Researcher: The target is the E9imm peptide from Streptomycetaceae: MRGDASAGTDRRMGRGEALALVRRLLDDTGDTGEAEADEILDALKRGLGCPHISDYVYWPLPGSDPTPEEIVDRALAYRPIAL

The starting design is a 94-residue minibinder: SKLYRRKLKVAIEKLEETMDLAERLFAKLLKDSEDEDLIRIIEENKNFVENSLNEKERDLNEVKTPESLAETMSQLWQLHAFVIDFYHEIKRLQ

Predicted structure:
């Protein structure tokens, strides 16, 4: 039944929204408070289905300097192990 | 600094995530395996991973420099990847 396609995640986040949030986290002029950063990271984890987004933002591979697009696309490619 | 504290918080979350992943994946492997030699290998690697994670937990509690924090985070990523790779290797052998 095609109508069931959205049943798993009602709050799936669009790529554009995710990009805006990641840009907010990476803003070097950043007056983003710790609580706001926590809320953004939580929203990204839920919205993209990726528990690792904090790592991608704050612990990138040395020398990589990823763009917001690269960070979001990496999170979208994440596949949890089915048990 | 603010960045350092955030990086430390993320490293602690990675530790917790990796502990949970290891618990779930090793439990699944032990539940699904009947070969005594594989069960022994699974248990040995479970103990190795658990001991390594306990060591990284202590390291994070004692870390004072960005260099030590980065080393610990790198080791956490290596442990995380090892657990996933080990899980798939055991599944492939069965």
């Amino acid at each position: 039944m095609r109508g069931d396609a959205s049943a798993g995640t009602d709050r799936r986040m669009g790529r554009g929204e995710a990009l805006a949030l990641v840009r907010r986290l990476l803003d070097d002029t950043g007056d983003t408070g710790e609580a706001e950063a926590d809320e953004i990271l939580d929203a990204l984890k839920r919205g993209l289905g990726c528990p690792h987004i904090s790592d991608y933002v704050y612990w990138p591979l040395p020398g990589s300097d990823p763009t917001p697009e690269e960070i979001v696309d990496r999170a979208l490619a994440y596949r949890p192990i089915a048990l | 600094s603010k960045l350092y504290r955030r990086k430390l918080k993320v490293a602690i979350e990675k530790l917790e995530e990796t502990m949970d992943l290891a618990e779930r994946l090793f439990a699944k492997l032990l539940k699904d395996s009947e070969d005594e030699d594989l069960i022994r290998i699974i248990e040995e690697n479970k103990n190795f991973v658990e001991n390594s994670l306990n060591e990284k937990e202590r390291d994070l509690n004692e870390v004072k420099t960005p260099e030590s924090l980065a080393e610990t985070m790198s080791q956490l990523w290596q442990l995380h990847a090892f657990v996933i790779d080990f899980y798939h290797e055991i599944k492939r052998l069965q």

What does the site look like?

Modeller: Nothing here is measured in a lab; both structures and outcomes are computed predictions. The target offers acidic E34, D38 and D55, basic K45, polar H52 and S54, an aromatic pair in Y58 and W59, and hydrophobic I81 and L83 at its tail. Binder helix 1 runs across these patches, while helix 3 meets the target's D55, W59 and tail. Each variant is compared with the reference, the best design so far.

Researcher: Might K7E+E17Q be expected to bind the target more poorly?

Modeller: No, it is predicted to bind better, and becomes the reference. In helix 1, E7 keeps the lysine's packing and backbone hydrogen bond with target W59 but loses target Y58. Q17 hydrogen-bonds to the backbone of target P51, where E17 bonded to target H52, and binder E13 gains a bond to target S54. Removing a negative charge near target D55 may help, though neither substitution can be credited alone.

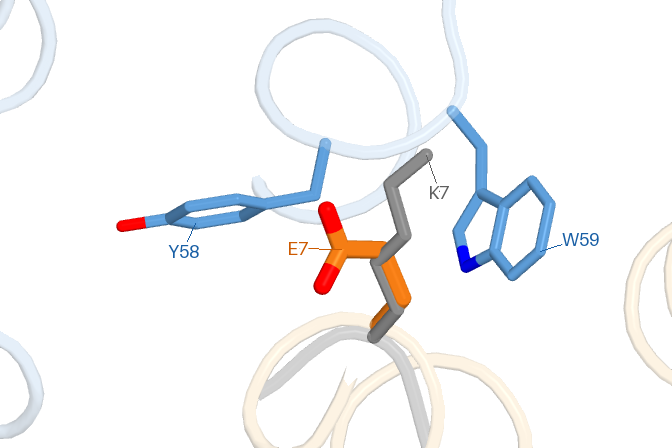
K7E beside target Y58 and W59, with the old side chain gray, the new one orange and target residues blue. Each close-up shows one of several predicted models, with close polar atoms joined by dashes; some don't hold up in repeat predictions, and the text doesn't count them.

Researcher: Up, down or flat: how does L21M affect predicted binding?

Modeller: Down. L21 in helix 1 only grazes target I81, and methionine makes no lasting contact. Branched leucine may fit this edge better.

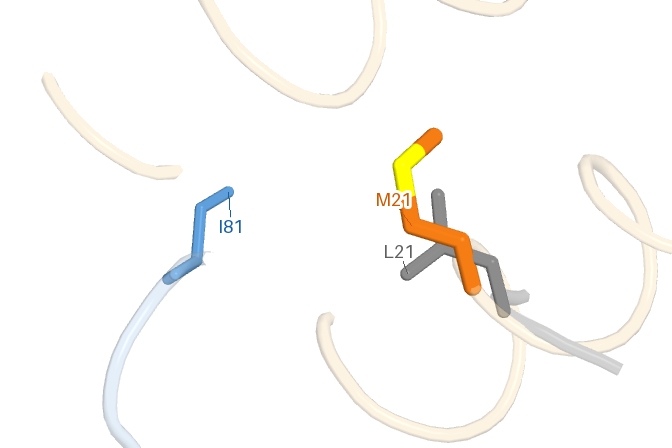
L21M near target I81.

Researcher: Does D20E+H88E weaken or strengthen binding?

Modeller: It greatly weakens predicted binding. D20 in helix 1 has no regular target partner, and H88 in helix 3 just brushes target I81. The variant cannot be placed reliably on the target, and those sparse contacts do not tell us why, or which substitution is responsible.

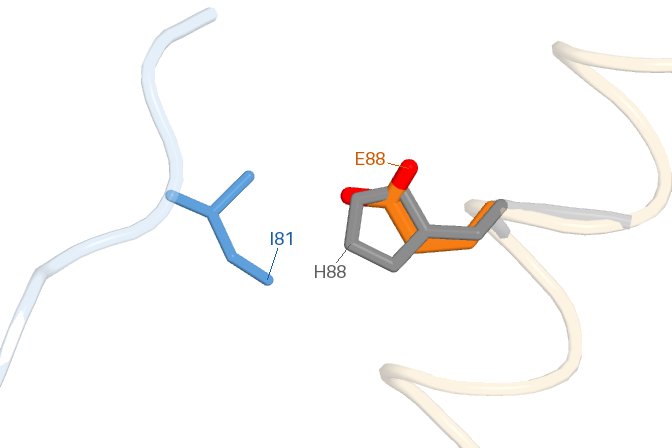
H88E overlaid on the earlier design's pose, with target I81.

Researcher: Is A11I an upgrade?

Modeller: No, a predicted downgrade. A11 in helix 1 hardly reaches target W59. Isoleucine rests against it, but binder A70 loses its own contact with that ring, suggesting that the added bulk disturbs the existing fit.

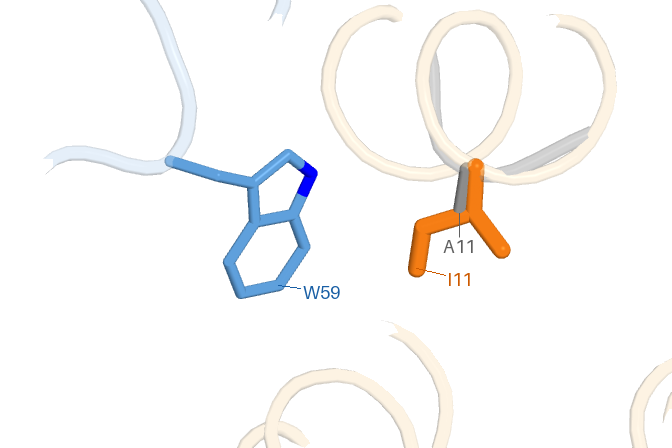
A11I beside target W59.

Researcher: Should we expect poorer binding from E7G?

Modeller: Yes, far poorer binding is expected. E7 lies against target W59 and shares a backbone hydrogen bond with it; with glycine, no dependable binding arrangement emerges. Glycine removes the side chain's packing surface and may also loosen helix 1.

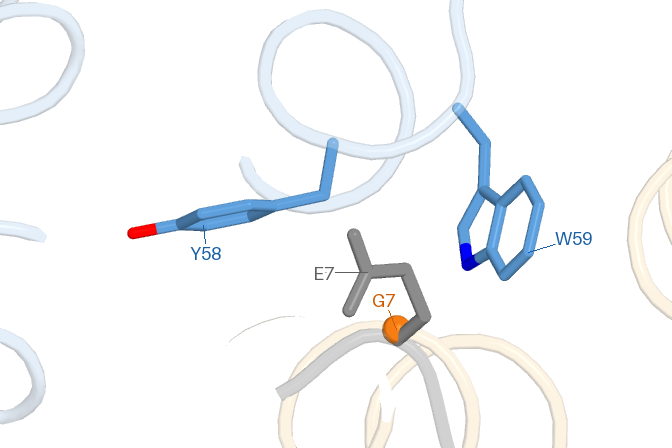
E7G with target Y58 and W59.

Researcher: Does E7I send predicted binding up or down, or leave it flat?

Modeller: Down. Isoleucine retains both the packing and the backbone bond with target W59, so the contacts do not explain the drop. The reference keeps E7.

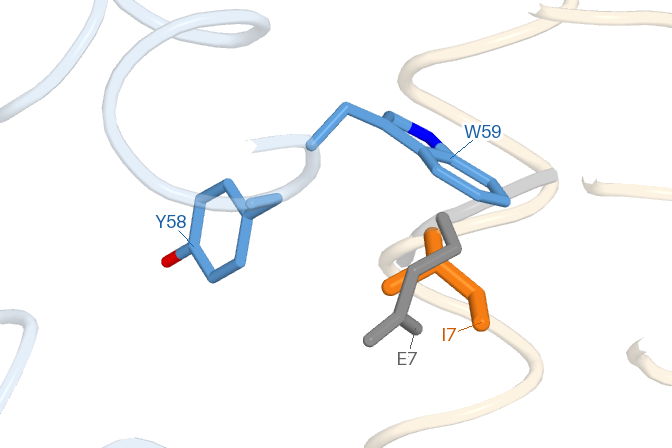
E7I with target Y58 and W59.

Researcher: Would R6F strengthen binding or weaken it?

Modeller: It weakens modelled binding sharply. In the reference, R6 of helix 1 forms a salt bridge with target E34 and leans on target Y58. Phenylalanine gives up the bridge and sits against target E34, A37 and Y58. Its rigid ring may fit too awkwardly to repay that loss.

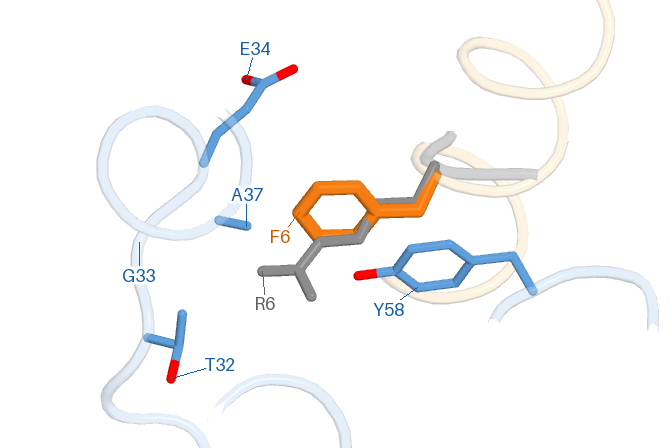
R6F among target T32, G33, E34, A37 and Y58.

Researcher: Does E13L count as an upgrade?

Modeller: No, it is a large predicted downgrade. E13 in helix 1 makes a salt bridge to target K45 and a hydrogen bond to target S54. Leucine can form neither and merely skims both residues, so this spot appears to need a polar partner.

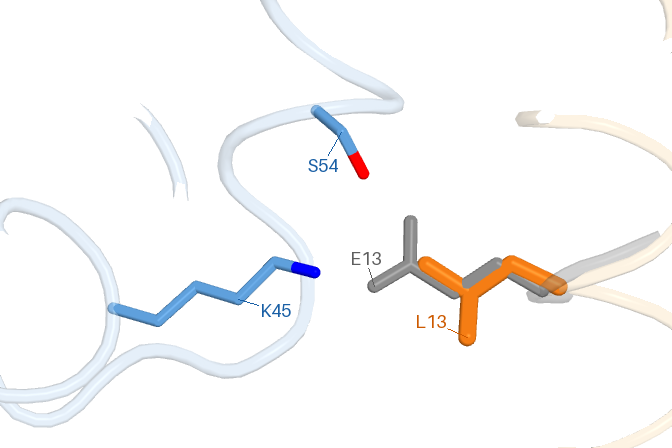
E13L facing target K45 and S54.

Researcher: Might L25W bind more poorly?

Modeller: Yes, it is expected to bind much more poorly. L25 in helix 1 nestles against target I81 and L83, and tryptophan touches the same pair. The contacts offer no explanation, though the bulky ring may be harder to accommodate.

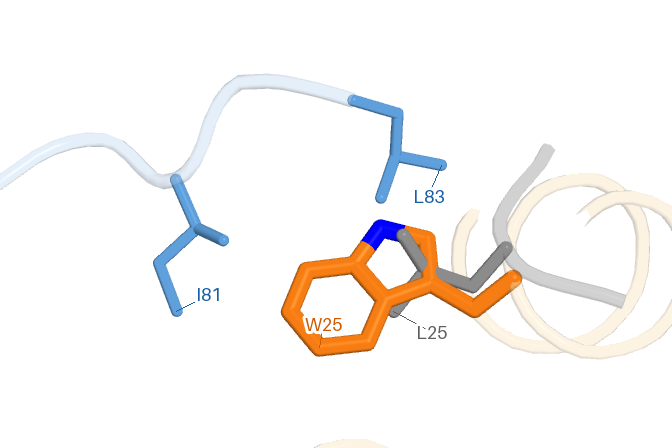
L25W beside target I81 and L83.

Researcher: Up, down or flat for H80L?

Modeller: Far down, in the prediction. H80 in helix 3 rests against target H52, whereas leucine finds no consistent contact. A flat, polar ring may suit that neighbour better than an aliphatic side chain.

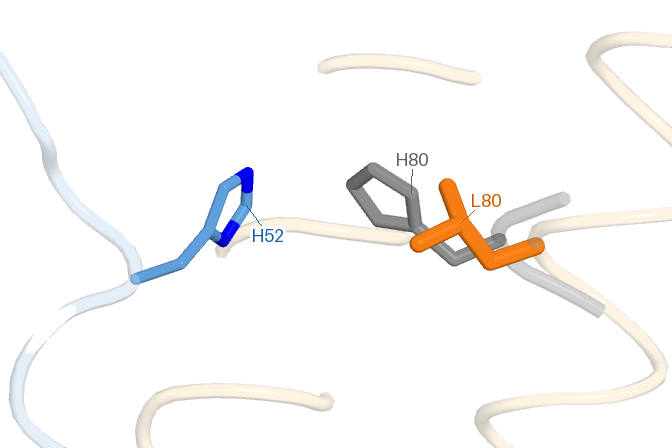
H80L near target H52.

Researcher: Is binding weaker or stronger with R5Y+R6N?

Modeller: It is predicted to be much weaker. Both helix 1 arginines form salt bridges with target E34; R5 also packs against it, and R6 against target Y58. The variant has no trustworthy placement. Losing both long, positive side chains by an acidic patch is a plausible cause, but their effects cannot be separated.

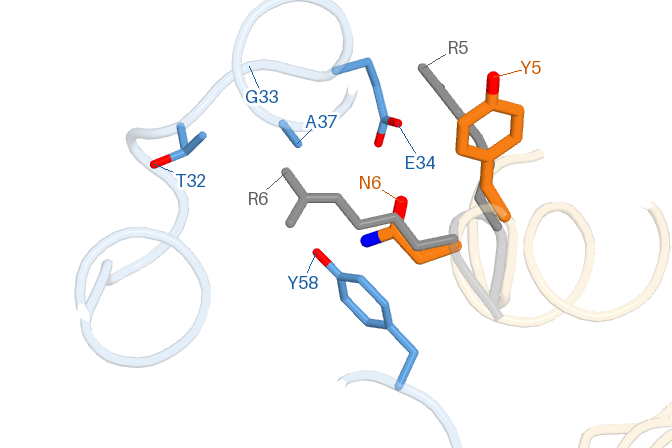
R5Y+R6N overlaid on the earlier design's pose, with target T32, G33, E34, A37 and Y58.

Researcher: Is R6E an improvement?

Modeller: No, predicted binding falls steeply. Arginine's contacts with target E34 and Y58 give way to an uncertain binding arrangement. Glutamate would put a negative charge near target E34, so repulsion may contribute.

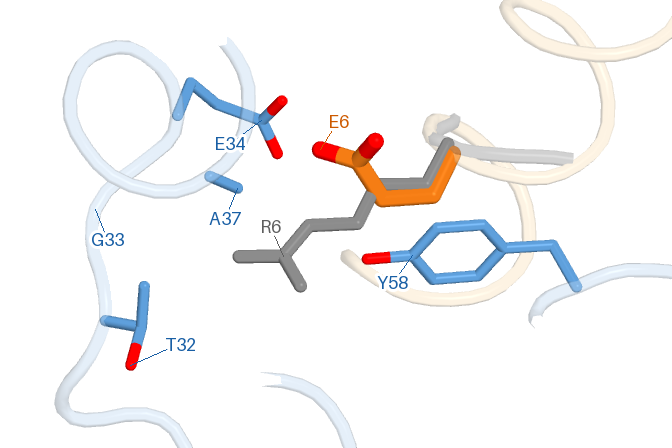
R6E overlaid on the earlier design's pose, with target T32, G33, E34, A37 and Y58.

Researcher: Would you expect Q17S to bind less well?

Modeller: Yes, far weaker binding is expected. Q17 hydrogen-bonds to the backbone of target P51, while serine holds no stable contact, probably because it is too short. Binder E13 also loses its bond to target S54, hinting that these neighbouring interactions support each other.

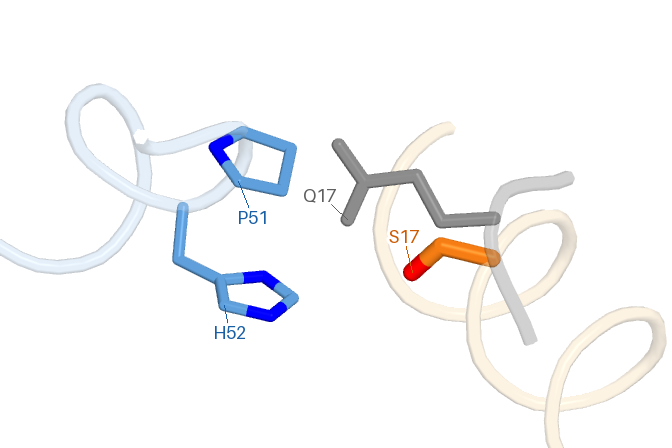
Q17S near target P51 and H52.

Researcher: Which way does R6Q move predicted binding, if at all?

Modeller: Down, by a lot. Where arginine engages target E34 and Y58, glutamine leaves the binder's position unresolved. Glutamine is neutral, so repulsion cannot account for every loss here. It may simply lose the salt bridge without offering enough packing in return.

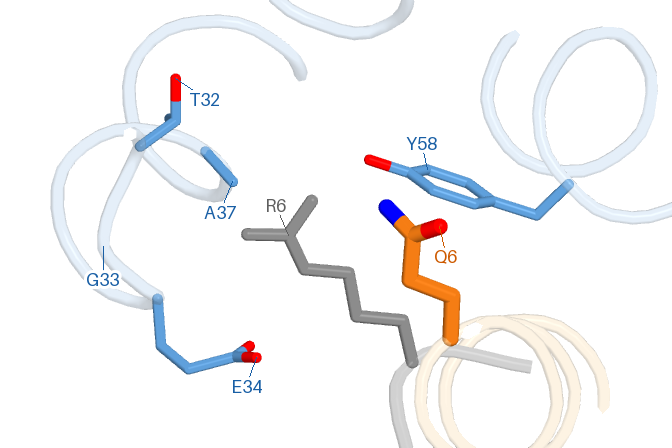
R6Q overlaid on the earlier design's pose, with target T32, G33, E34, A37 and Y58.

Researcher: Does R6M weaken or strengthen binding?

Modeller: It strengthens predicted binding and joins K7E+E17Q in the reference. Methionine trades the salt bridge for packing against target E34 and A37, while keeping target Y58. Binder K2 gains a hydrogen bond to the backbone of target T32, and binder L3 now meets target Y58. Phenylalanine reaches the same residues as methionine, so the advantage may come from being flexible as well as hydrophobic.

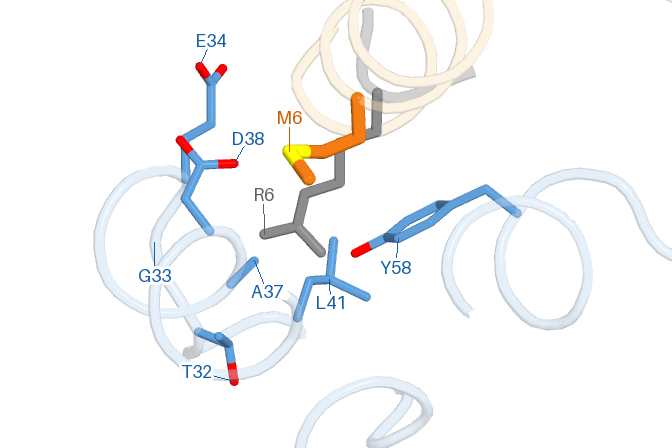
R6M among target T32, G33, E34, A37, D38, L41 and Y58.

Researcher: Is M73Y a step up?

Modeller: No, a big step down in computed binding. M73 in helix 3 lies against target W59. Tyrosine keeps that contact and adds packing and a hydrogen bond with target D55, but the binder shifts. Its M6, R24 and W77 gain contacts with target W59, L83 and H52, respectively, while its R5 and M6 lose hold of target E34, salt bridge included. The rearrangement seems to cost more than it brings.

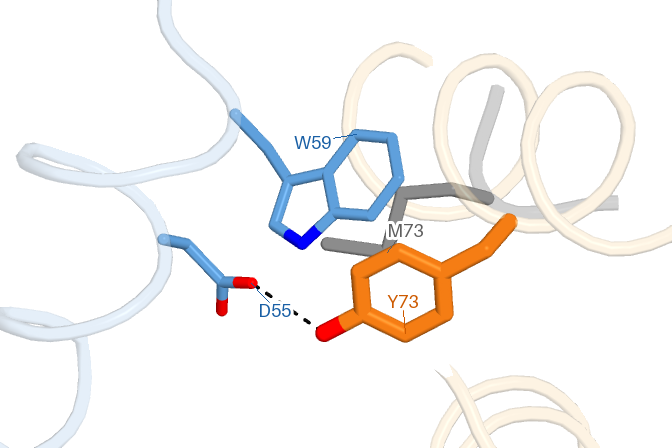
M73Y beside target D55 and W59.

Researcher: Might R24E be expected to bind more weakly?

Modeller: Yes, weaker binding is expected. Either side chain at this helix 1 position only brushes target L83. However, binder L25 and Y87 lose their packing with target I81 as binder L21 picks it up. The charge reversal may act indirectly, by altering the fit around the tail.

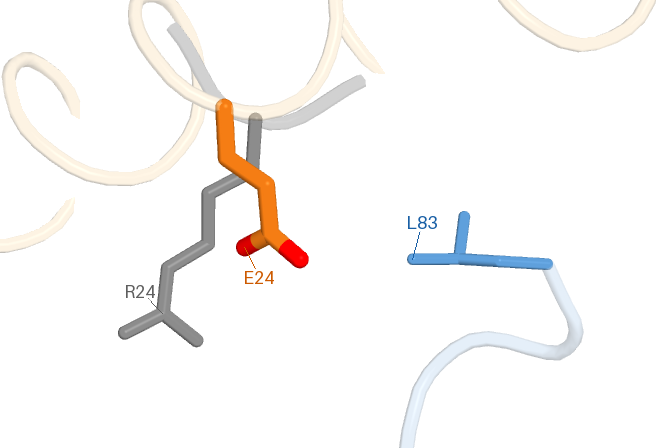
R24E near target L83.

Researcher: Up, down or flat: what is predicted for K2H+L25M?

Modeller: Down. At the start of helix 1, histidine loses the lysine's hydrogen bond to the backbone of target T32 and finds no replacement. M25 contacts target I81 and L83 as leucine does, and binder R24 settles against target L83. The lost bond could matter, but neither substitution is tested alone.

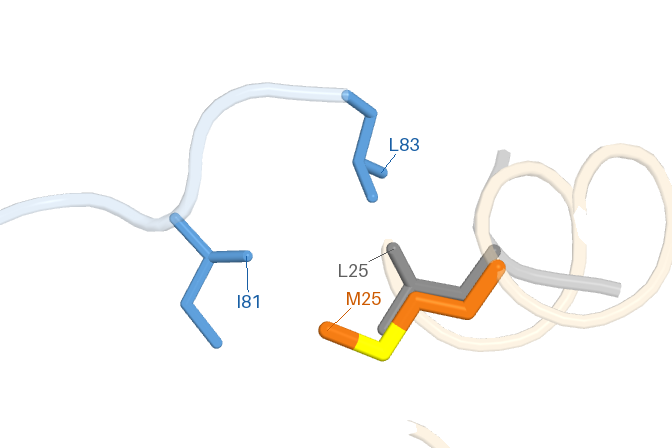
L25M beside target I81 and L83.

Researcher: Does W77M make binding weaker or stronger?

Modeller: Stronger, by prediction, and the substitution is kept. W77 in helix 3 has only glancing contact with target D55 and W59, and methionine has none that persists. The contacts do not explain the gain, although a smaller side chain might relieve crowding.

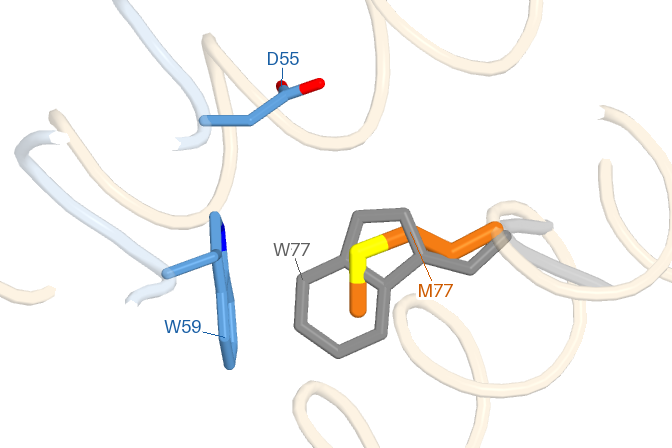
W77M near target D55 and W59.

Researcher: Which design ranks best overall?

Modeller: The one carrying R6M+K7E+E17Q+W77M, predicted to bind far better than the start, with a confidently modelled interface: SKLYRMELKVAIEKLEQTMDLAERLFAKLLKDSEDEDLIRIIEENKNFVENSLNEKERDLNEVKTPESLAETMSQLMQLHAFVIDFYHEIKRLQ

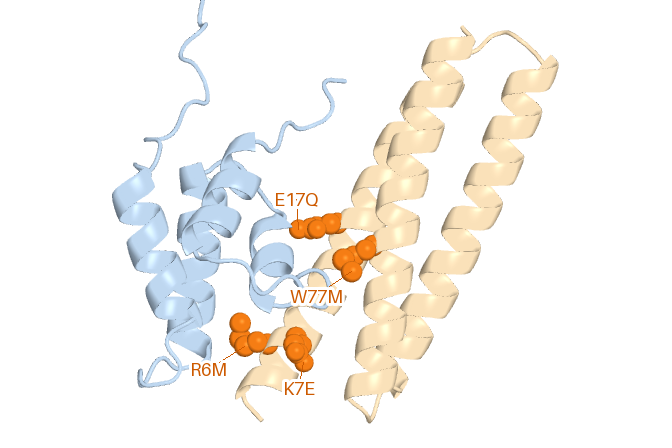
The final complex, with the target pale blue, the binder pale orange and side chains that differ from the start as orange spheres.

Researcher: What does this target want from a binder?

Modeller: The predictions favor an interface carried mainly by helix 1. At binder position 6, flexible, hydrophobic methionine does best against target E34, A37 and Y58, followed by arginine. Position 13 favors an acidic partner for target K45 and S54, and position 17 a neutral polar side chain long enough to reach target P51. Binder R5, K9 and K14 supply positive charges for target E34, D38 and D55, and binder K2 bonds to target T32, though none of these is tested singly.

Around target W59, the favored arrangement has binder E7, V10, L69, A70 and M73, with a small residue at 11 and methionine rather than tryptophan at 77. Histidine is preferred to leucine at binder position 80. The target's I81 and L83 are covered by binder L25, K28, I84 and Y87.

The predictions argue against phenylalanine, glutamate or glutamine at binder position 6, glycine or isoleucine at 7, leucine at 13, serine at 17, methionine at 21 and glutamate at 24. They also disfavor the bulkier side chains tried at 11, 25 and 73, even where those add contacts.